Biochemist: The target is UPF0102 protein TBC1_11206 from Bacteroidota.

Target sequence: MAEHNDLGRAGEEIAAKHLRDHGYTIRDTNWRFGKDEIDIIAETDNCLVVVEVKTRTSNYFGEPEVFVNSAKQRFLVRATQAYIEKNNIEKEARFDIISVILNNTTKRVHHIEDAFYPVL

Starting nanobody: EVQLVESGGGLVQTGGSLRLSCTASGSISKLRYMGWYRQVPGTQYELVAGINRNDFTIYEDSVKGRFTISRDNAKNTLYLQMNSLKPEDTGMYYCAGPIKRSIRASWGQGTQVTVSS

Backbone model:
């Protein structure tokens, strides 16, 4: 019930805190474009950083495998281009994954910088 | 701008293996990300596998466990080892990496992979 909504929101909040703690500026969260959204848009002095957040309750056999399929990559190209144009961004884009393992006993964050580049 | 050249494609039977190579004109260790992509004619390009400068890898679900992306910075080459090939893997395979000051990528010319029954 509330736990499902809390988990997703908690994962994104944990990712945002991680970014702020590591010197990133958060520009937008859940930025909608068409039928999908960019989870977090952040920046450093040099980069616009587009972040996909993956939240899981278990790291059963090690770090979770993380994948951004071709459809998501096509979305991210279009959405990021639109964001850059709308906001007159002149920084290079970087695409990161933040994997969050969150359950009753564990809170673990794995930030993968430059995890992919959406060439599609 | 980095020039990319793919090789290693060919005709192979179902269950066979191929190793694709992608050689870059510049040092691949300076590229933040490189990937293998494929296209069946008349369809959209799809990601096959990607690797970042820290050797983090991403795989498309249908190739996970069968394909392995790797790179050899000393040989300036990106590899895709393809095992247990299926007819569905048939297509033109490209390597690609980012272009500075753009979200577009530099692409190779492609190498054909054909998997027969």

Structural biologist: All structures and binding effects here are computed predictions, with nothing measured.

Biochemist: Numbering sequentially along each chain, what does the nanobody swap Arg32Asn in CDR1 do?

Structural biologist: It is predicted to bind more weakly. Arg32 makes a salt bridge with the target's Asp114 and a hydrogen bond to its Ala93 backbone. Short, neutral asparagine cannot supply that charge pair, and no reliable pose emerges. The starting design remains the template.

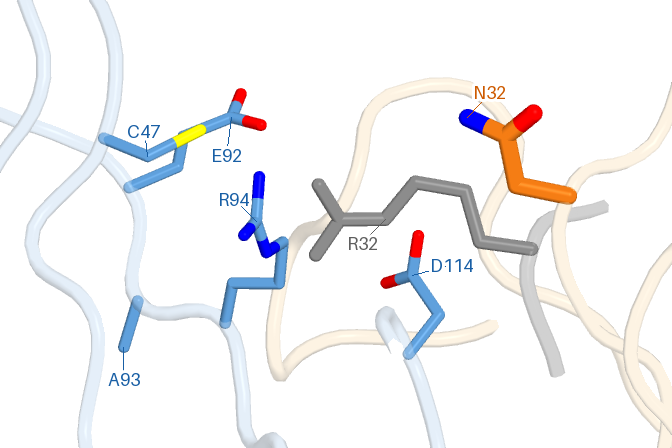
Arg32Asn near the target's Ala93 and Asp114, with the old side chain gray, the new orange and target residues blue. These views use one predicted model apiece and draw its polar contacts as dashes; the text goes by what most predictions agree on, which may be fewer bonds.

Biochemist: What about Pro98Thr/Arg101Phe in CDR3?

Structural biologist: This pair is predicted to bind more tightly and becomes the template. Arg101 offered a backbone hydrogen bond to the target's Glu92. Phe101 keeps it and nestles among the target's Val77, Thr80, Gln81, Ile84, Ala93, Phe95 and Tyr117, a largely nonpolar pocket suited to an aromatic ring. Thr98 touches the target's Tyr117, as proline did. Filling the pocket probably helps, though this trial cannot separate the swaps.

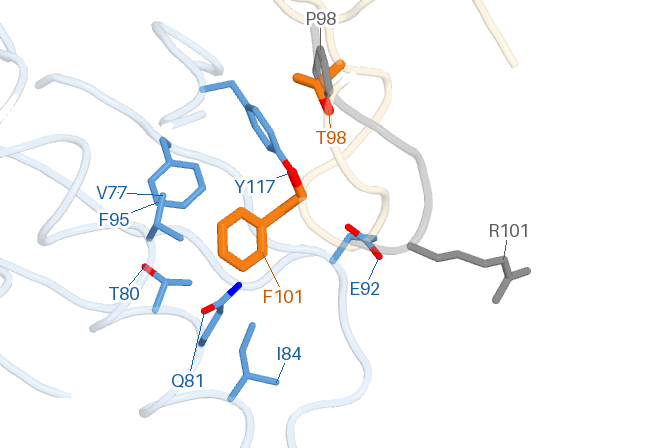
Pro98Thr/Arg101Phe by the target's Val77, Ile84, Phe95 and Tyr117, with the old binder overlaid on the new pose.

Biochemist: And Lys100Arg/Ala105Val, in the same loop?

Structural biologist: Predicted binding is much weaker. Arg100 reproduces lysine's contacts with the target's Glu92 and Tyr117, while Val105 loses alanine's contact with the target's Val119. The branched valine may fit poorly, but either swap could be responsible.

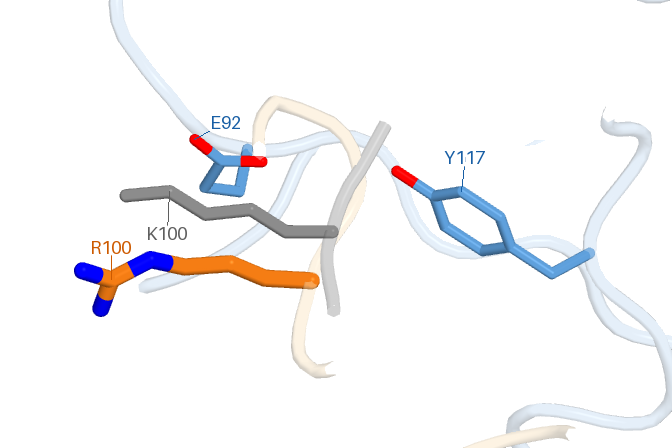
Lys100Arg beside the target's Glu92 and Tyr117.

Biochemist: How does Tyr33Ile in CDR1 fare?

Structural biologist: It is predicted to bind far more weakly. Tyr33 rests against the target's Phe116 and Tyr117. Isoleucine also reaches the target's Asp114 and Ala115, but the pose shifts. The binder's Tyr37 leaves the target's Val119 and Leu120, and its Arg32 approaches the target's like-charged Arg94. More contacts at one position can accompany a poorer overall fit.

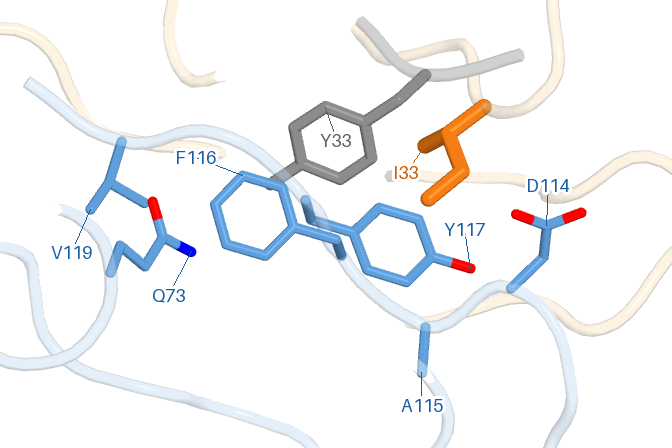
Tyr33Ile near the target's Asp114, Ala115, Phe116 and Tyr117.

Biochemist: What happens with Arg32Met/Phe101Trp?

Structural biologist: The model predicts much weaker binding. Met32 only grazes the target's Asp114, with no salt bridge. Trp101 occupies the pocket and hydrogen-bonds to the target's Pro118 backbone, but loses the contact with its Ile84 and the bonds to its Glu92 and Tyr117. Lost charge and a bulkier ring could both contribute.

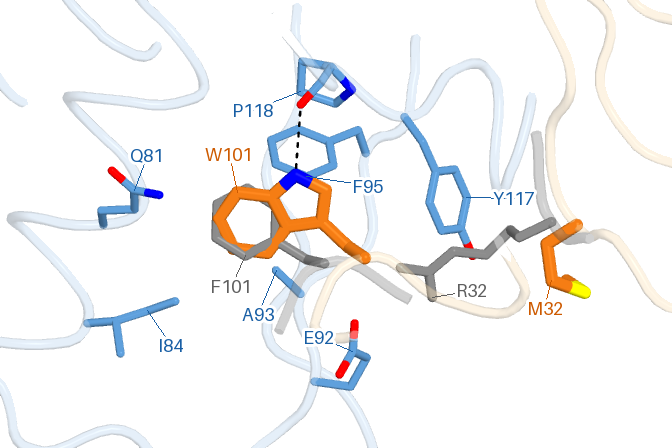
Arg32Met/Phe101Trp with the target's Ile84, Glu92, Phe95 and Pro118.

Biochemist: What does Thr98Leu do in CDR3?

Structural biologist: It is expected to bind more weakly. Leucine trades threonine's contact with the target's Tyr117 for its Phe116 and Pro118. The pose moves, again bringing the binder's Arg32 near the target's Arg94. Since proline and threonine both sit against Tyr117, this spot may prefer a compact residue.

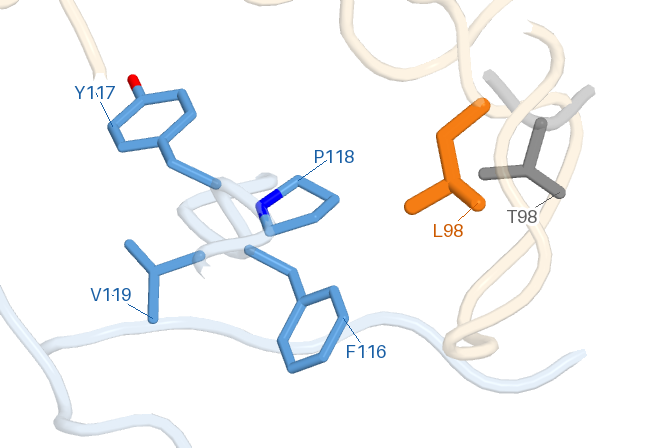
Thr98Leu near the target's Phe116, Tyr117 and Pro118.

Biochemist: And Phe101Glu?

Structural biologist: That is predicted to bind much more weakly. Glutamate abandons the pocket and just brushes the target's Glu92, while the binder's Lys100 and Ser102 lose their hold on that residue. Burying a carboxylate among nonpolar side chains is costly, which may explain it.

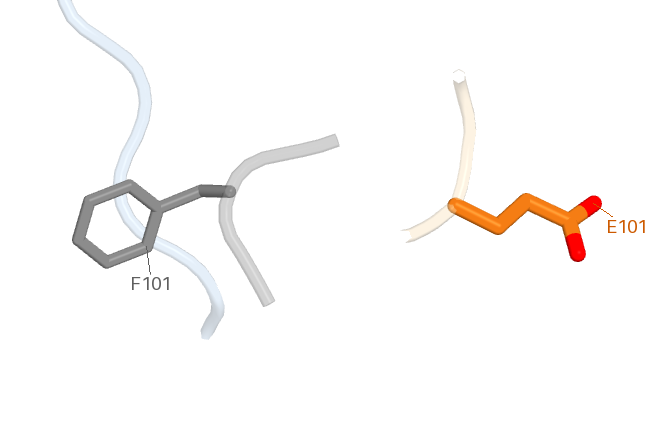
Phe101Glu, with the old binder overlaid on the new pose.

Biochemist: How about Phe101Met?

Structural biologist: Much weaker binding is predicted here too. Methionine lies against the target's Glu92 and Arg94, outside the pocket that phenylalanine fills, and the binder's Ser102 loses its bonds to Glu92. Hydrophobicity alone seems insufficient, so the ring's shape probably matters.

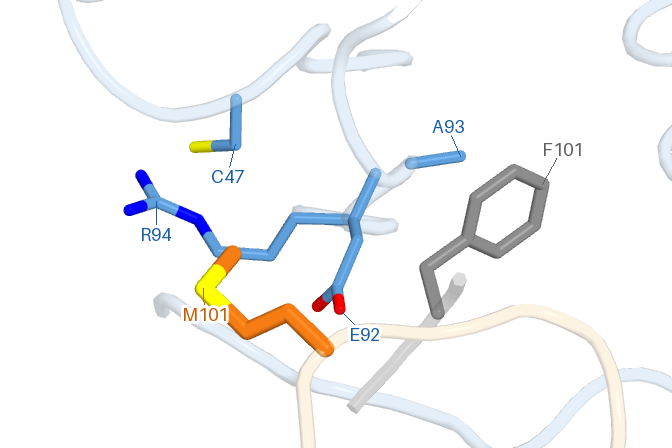
Phe101Met near the target's Glu92 and Arg94, with the old binder overlaid on the new pose.

Biochemist: Moving to CDR2, what about Phe56Met?

Structural biologist: It is predicted to bind far more weakly. Phe56 covers a nonpolar patch made of the target's Ile97, Ile112 and Ala115. Methionine yields no dependable pose, perhaps because a flexible chain cannot replace that broad, rigid face.

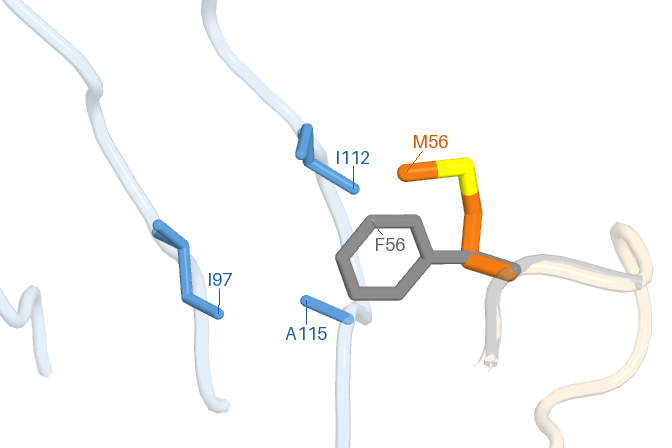
Phe56Met, placed on the template's pose, by the target's Ile97, Ile112 and Ala115.

Biochemist: What comes of Tyr33Val/Phe101Gln?

Structural biologist: Predicted binding is much weaker. This removes both the ring against the target's Phe116 and Tyr117 and the ring in the pocket. The model cannot place the binder with confidence, and the effects can't be separated.

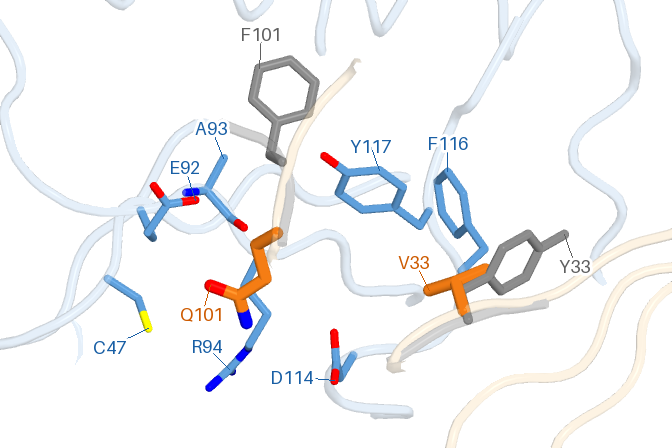
Tyr33Val/Phe101Gln, placed on the template's pose, near the target's Glu92, Phe116 and Tyr117.

Biochemist: And Phe56Leu/Phe101Leu?

Structural biologist: This pair is also expected to bind much more weakly, with no trustworthy pose. Leucine is nonpolar but smaller and not flat, so it may underfill the target's Ile97 patch, its Phe95 pocket, or both.

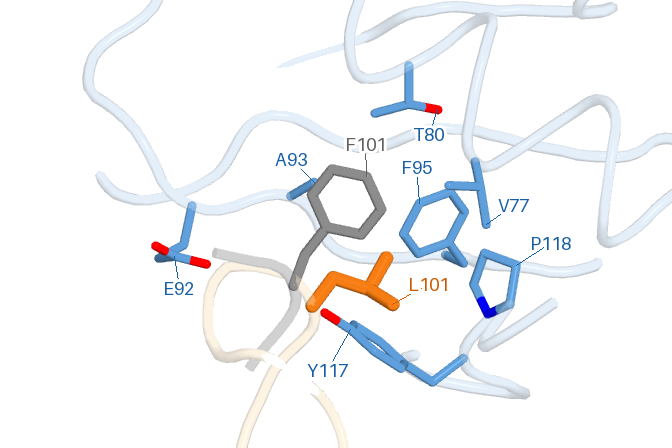
Phe101Leu, placed on the template's pose, near the target's Val77, Thr80 and Phe95.

Biochemist: What does Tyr33Ser do?

Structural biologist: It is predicted to bind far more weakly, and its placement is uncertain. Serine retains a hydroxyl but presumably lacks the reach and surface to lie against the target's Phe116 and Tyr117.

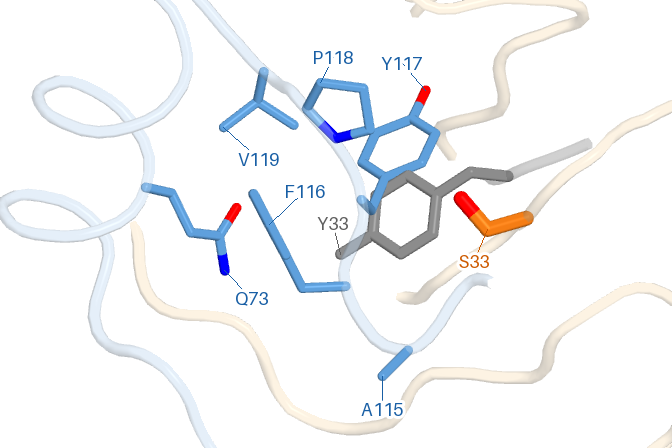
Tyr33Ser near the target's Phe116 and Tyr117.

Biochemist: How does Arg53Val in CDR2 turn out?

Structural biologist: The prediction is weaker binding. Arg53 paired with the target's Asp114 in the starting design, but has no stable contact in the template, and neither does valine. The binder's framework residue Trp107 loses the target's Val119, though the local contacts don't explain why.

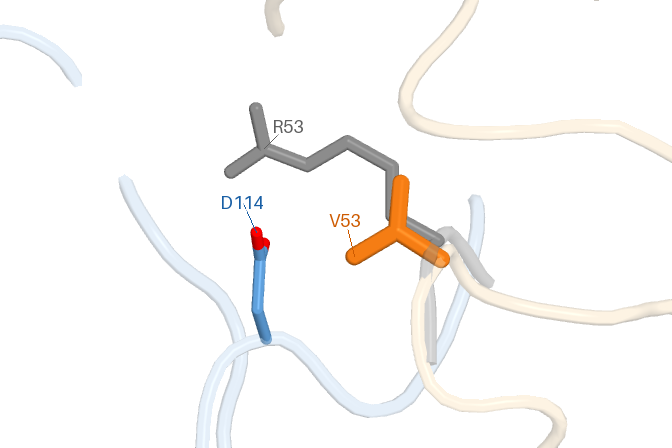
Arg53Val near the target's Asp114.

Biochemist: What about Tyr33Lys?

Structural biologist: It is predicted to bind much more weakly, with no convincing pose. Lysine has length, but offers the target's Phe116 and Tyr117 a flexible, charged chain. Together with isoleucine and serine, this suggests that the position needs its ring.

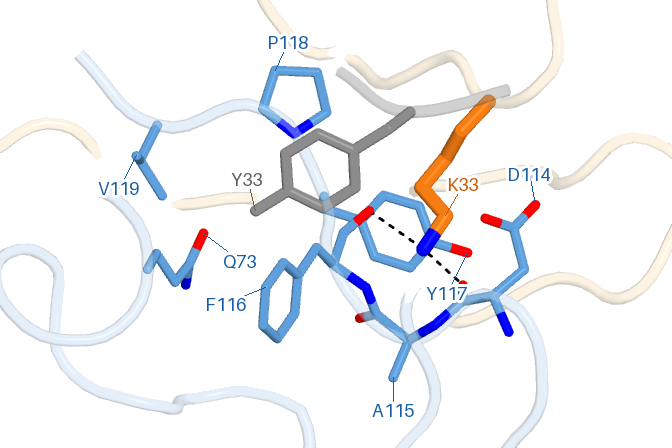
Tyr33Lys near the target's Asp114, Phe116 and Tyr117.

Biochemist: And Ile58Leu in CDR2?

Structural biologist: This one is predicted to bind more tightly and becomes the template. In the previous template, Ile58 only skims the target's Val68 and Phe116, whereas Leu58 sits firmly against Phe116. Moving the branch one carbon outward probably brings the nonpolar tip closer to that ring.

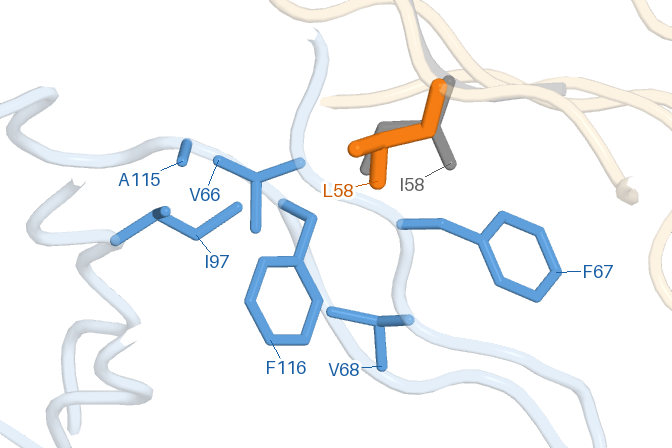
Ile58Leu near the target's Val68 and Phe116.

Biochemist: What happens with Phe56Tyr?

Structural biologist: It is expected to bind more weakly. Tyrosine touches the same target residues, Ile97, Ile112 and Ala115, so the contacts give no clear reason. The added hydroxyl may be poorly accommodated on a nonpolar patch.

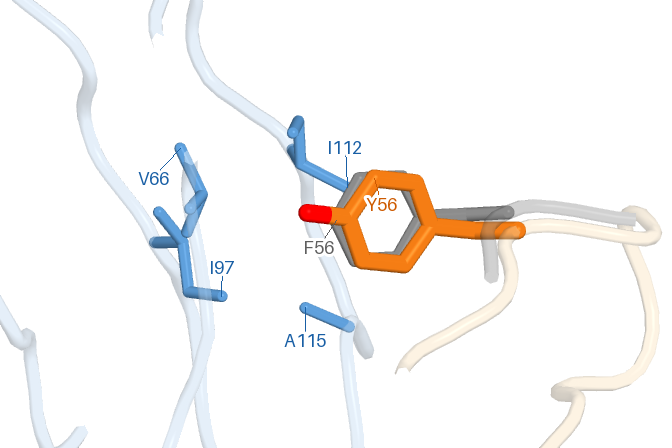
Phe56Tyr by the target's Val66, Ile97, Ile112 and Ala115.

Biochemist: And Phe56Gly?

Structural biologist: Far weaker binding is predicted, with no reliable pose. Glycine leaves no side chain to cover the target's Ile97, Ile112 and Ala115, and may loosen the loop as well.

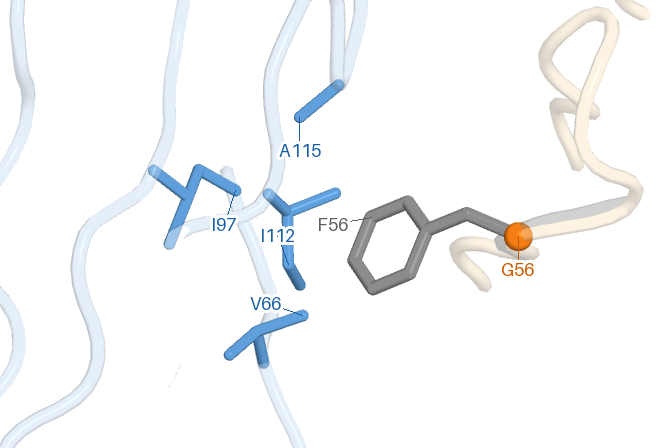
Phe56Gly, placed on the template's pose, near the target's Ile97, Ile112 and Ala115.

Biochemist: Which design is best overall?

Structural biologist: The template carrying Ile58Leu/Pro98Thr/Arg101Phe. It is predicted to bind much more tightly than the starting nanobody, although the modelled interface is only moderately confident.

Final nanobody: EVQLVESGGGLVQTGGSLRLSCTASGSISKLRYMGWYRQVPGTQYELVAGINRNDFTLYEDSVKGRFTISRDNAKNTLYLQMNSLKPEDTGMYYCAGTIKFSIRASWGQGTQVTVSS

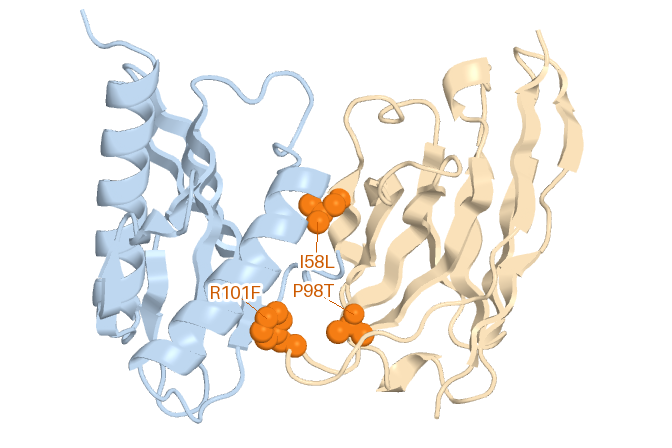
The final complex, with the target pale blue, the binder pale orange and the swapped side chains as orange spheres.

Biochemist: So what does this target want from a binder?

Structural biologist: The predictions favor three aromatic anchors on the binder: Phe101 in the pocket lined by the target's Val77, Ile84 and Phe95, Phe56 on its Ile97 and Ile112, and Tyr33 against its Phe116 and Tyr117. Around them, they favor leucine at 58 against the target's Phe116, a compact residue at 98 and a positive Arg32 paired with the target's Asp114. The binder's Lys100 and Ser102 hold the target's Glu92, while its Tyr37, Ala105 and Trp107 meet the target's Val119.

They disfavor replacing the anchor rings with small, flexible or charged side chains, adding a hydroxyl at 56, and swaps that shift the binder's Arg32 toward the target's Arg94. Even a position without a stable contact, such as the binder's Arg53, may not be free to change.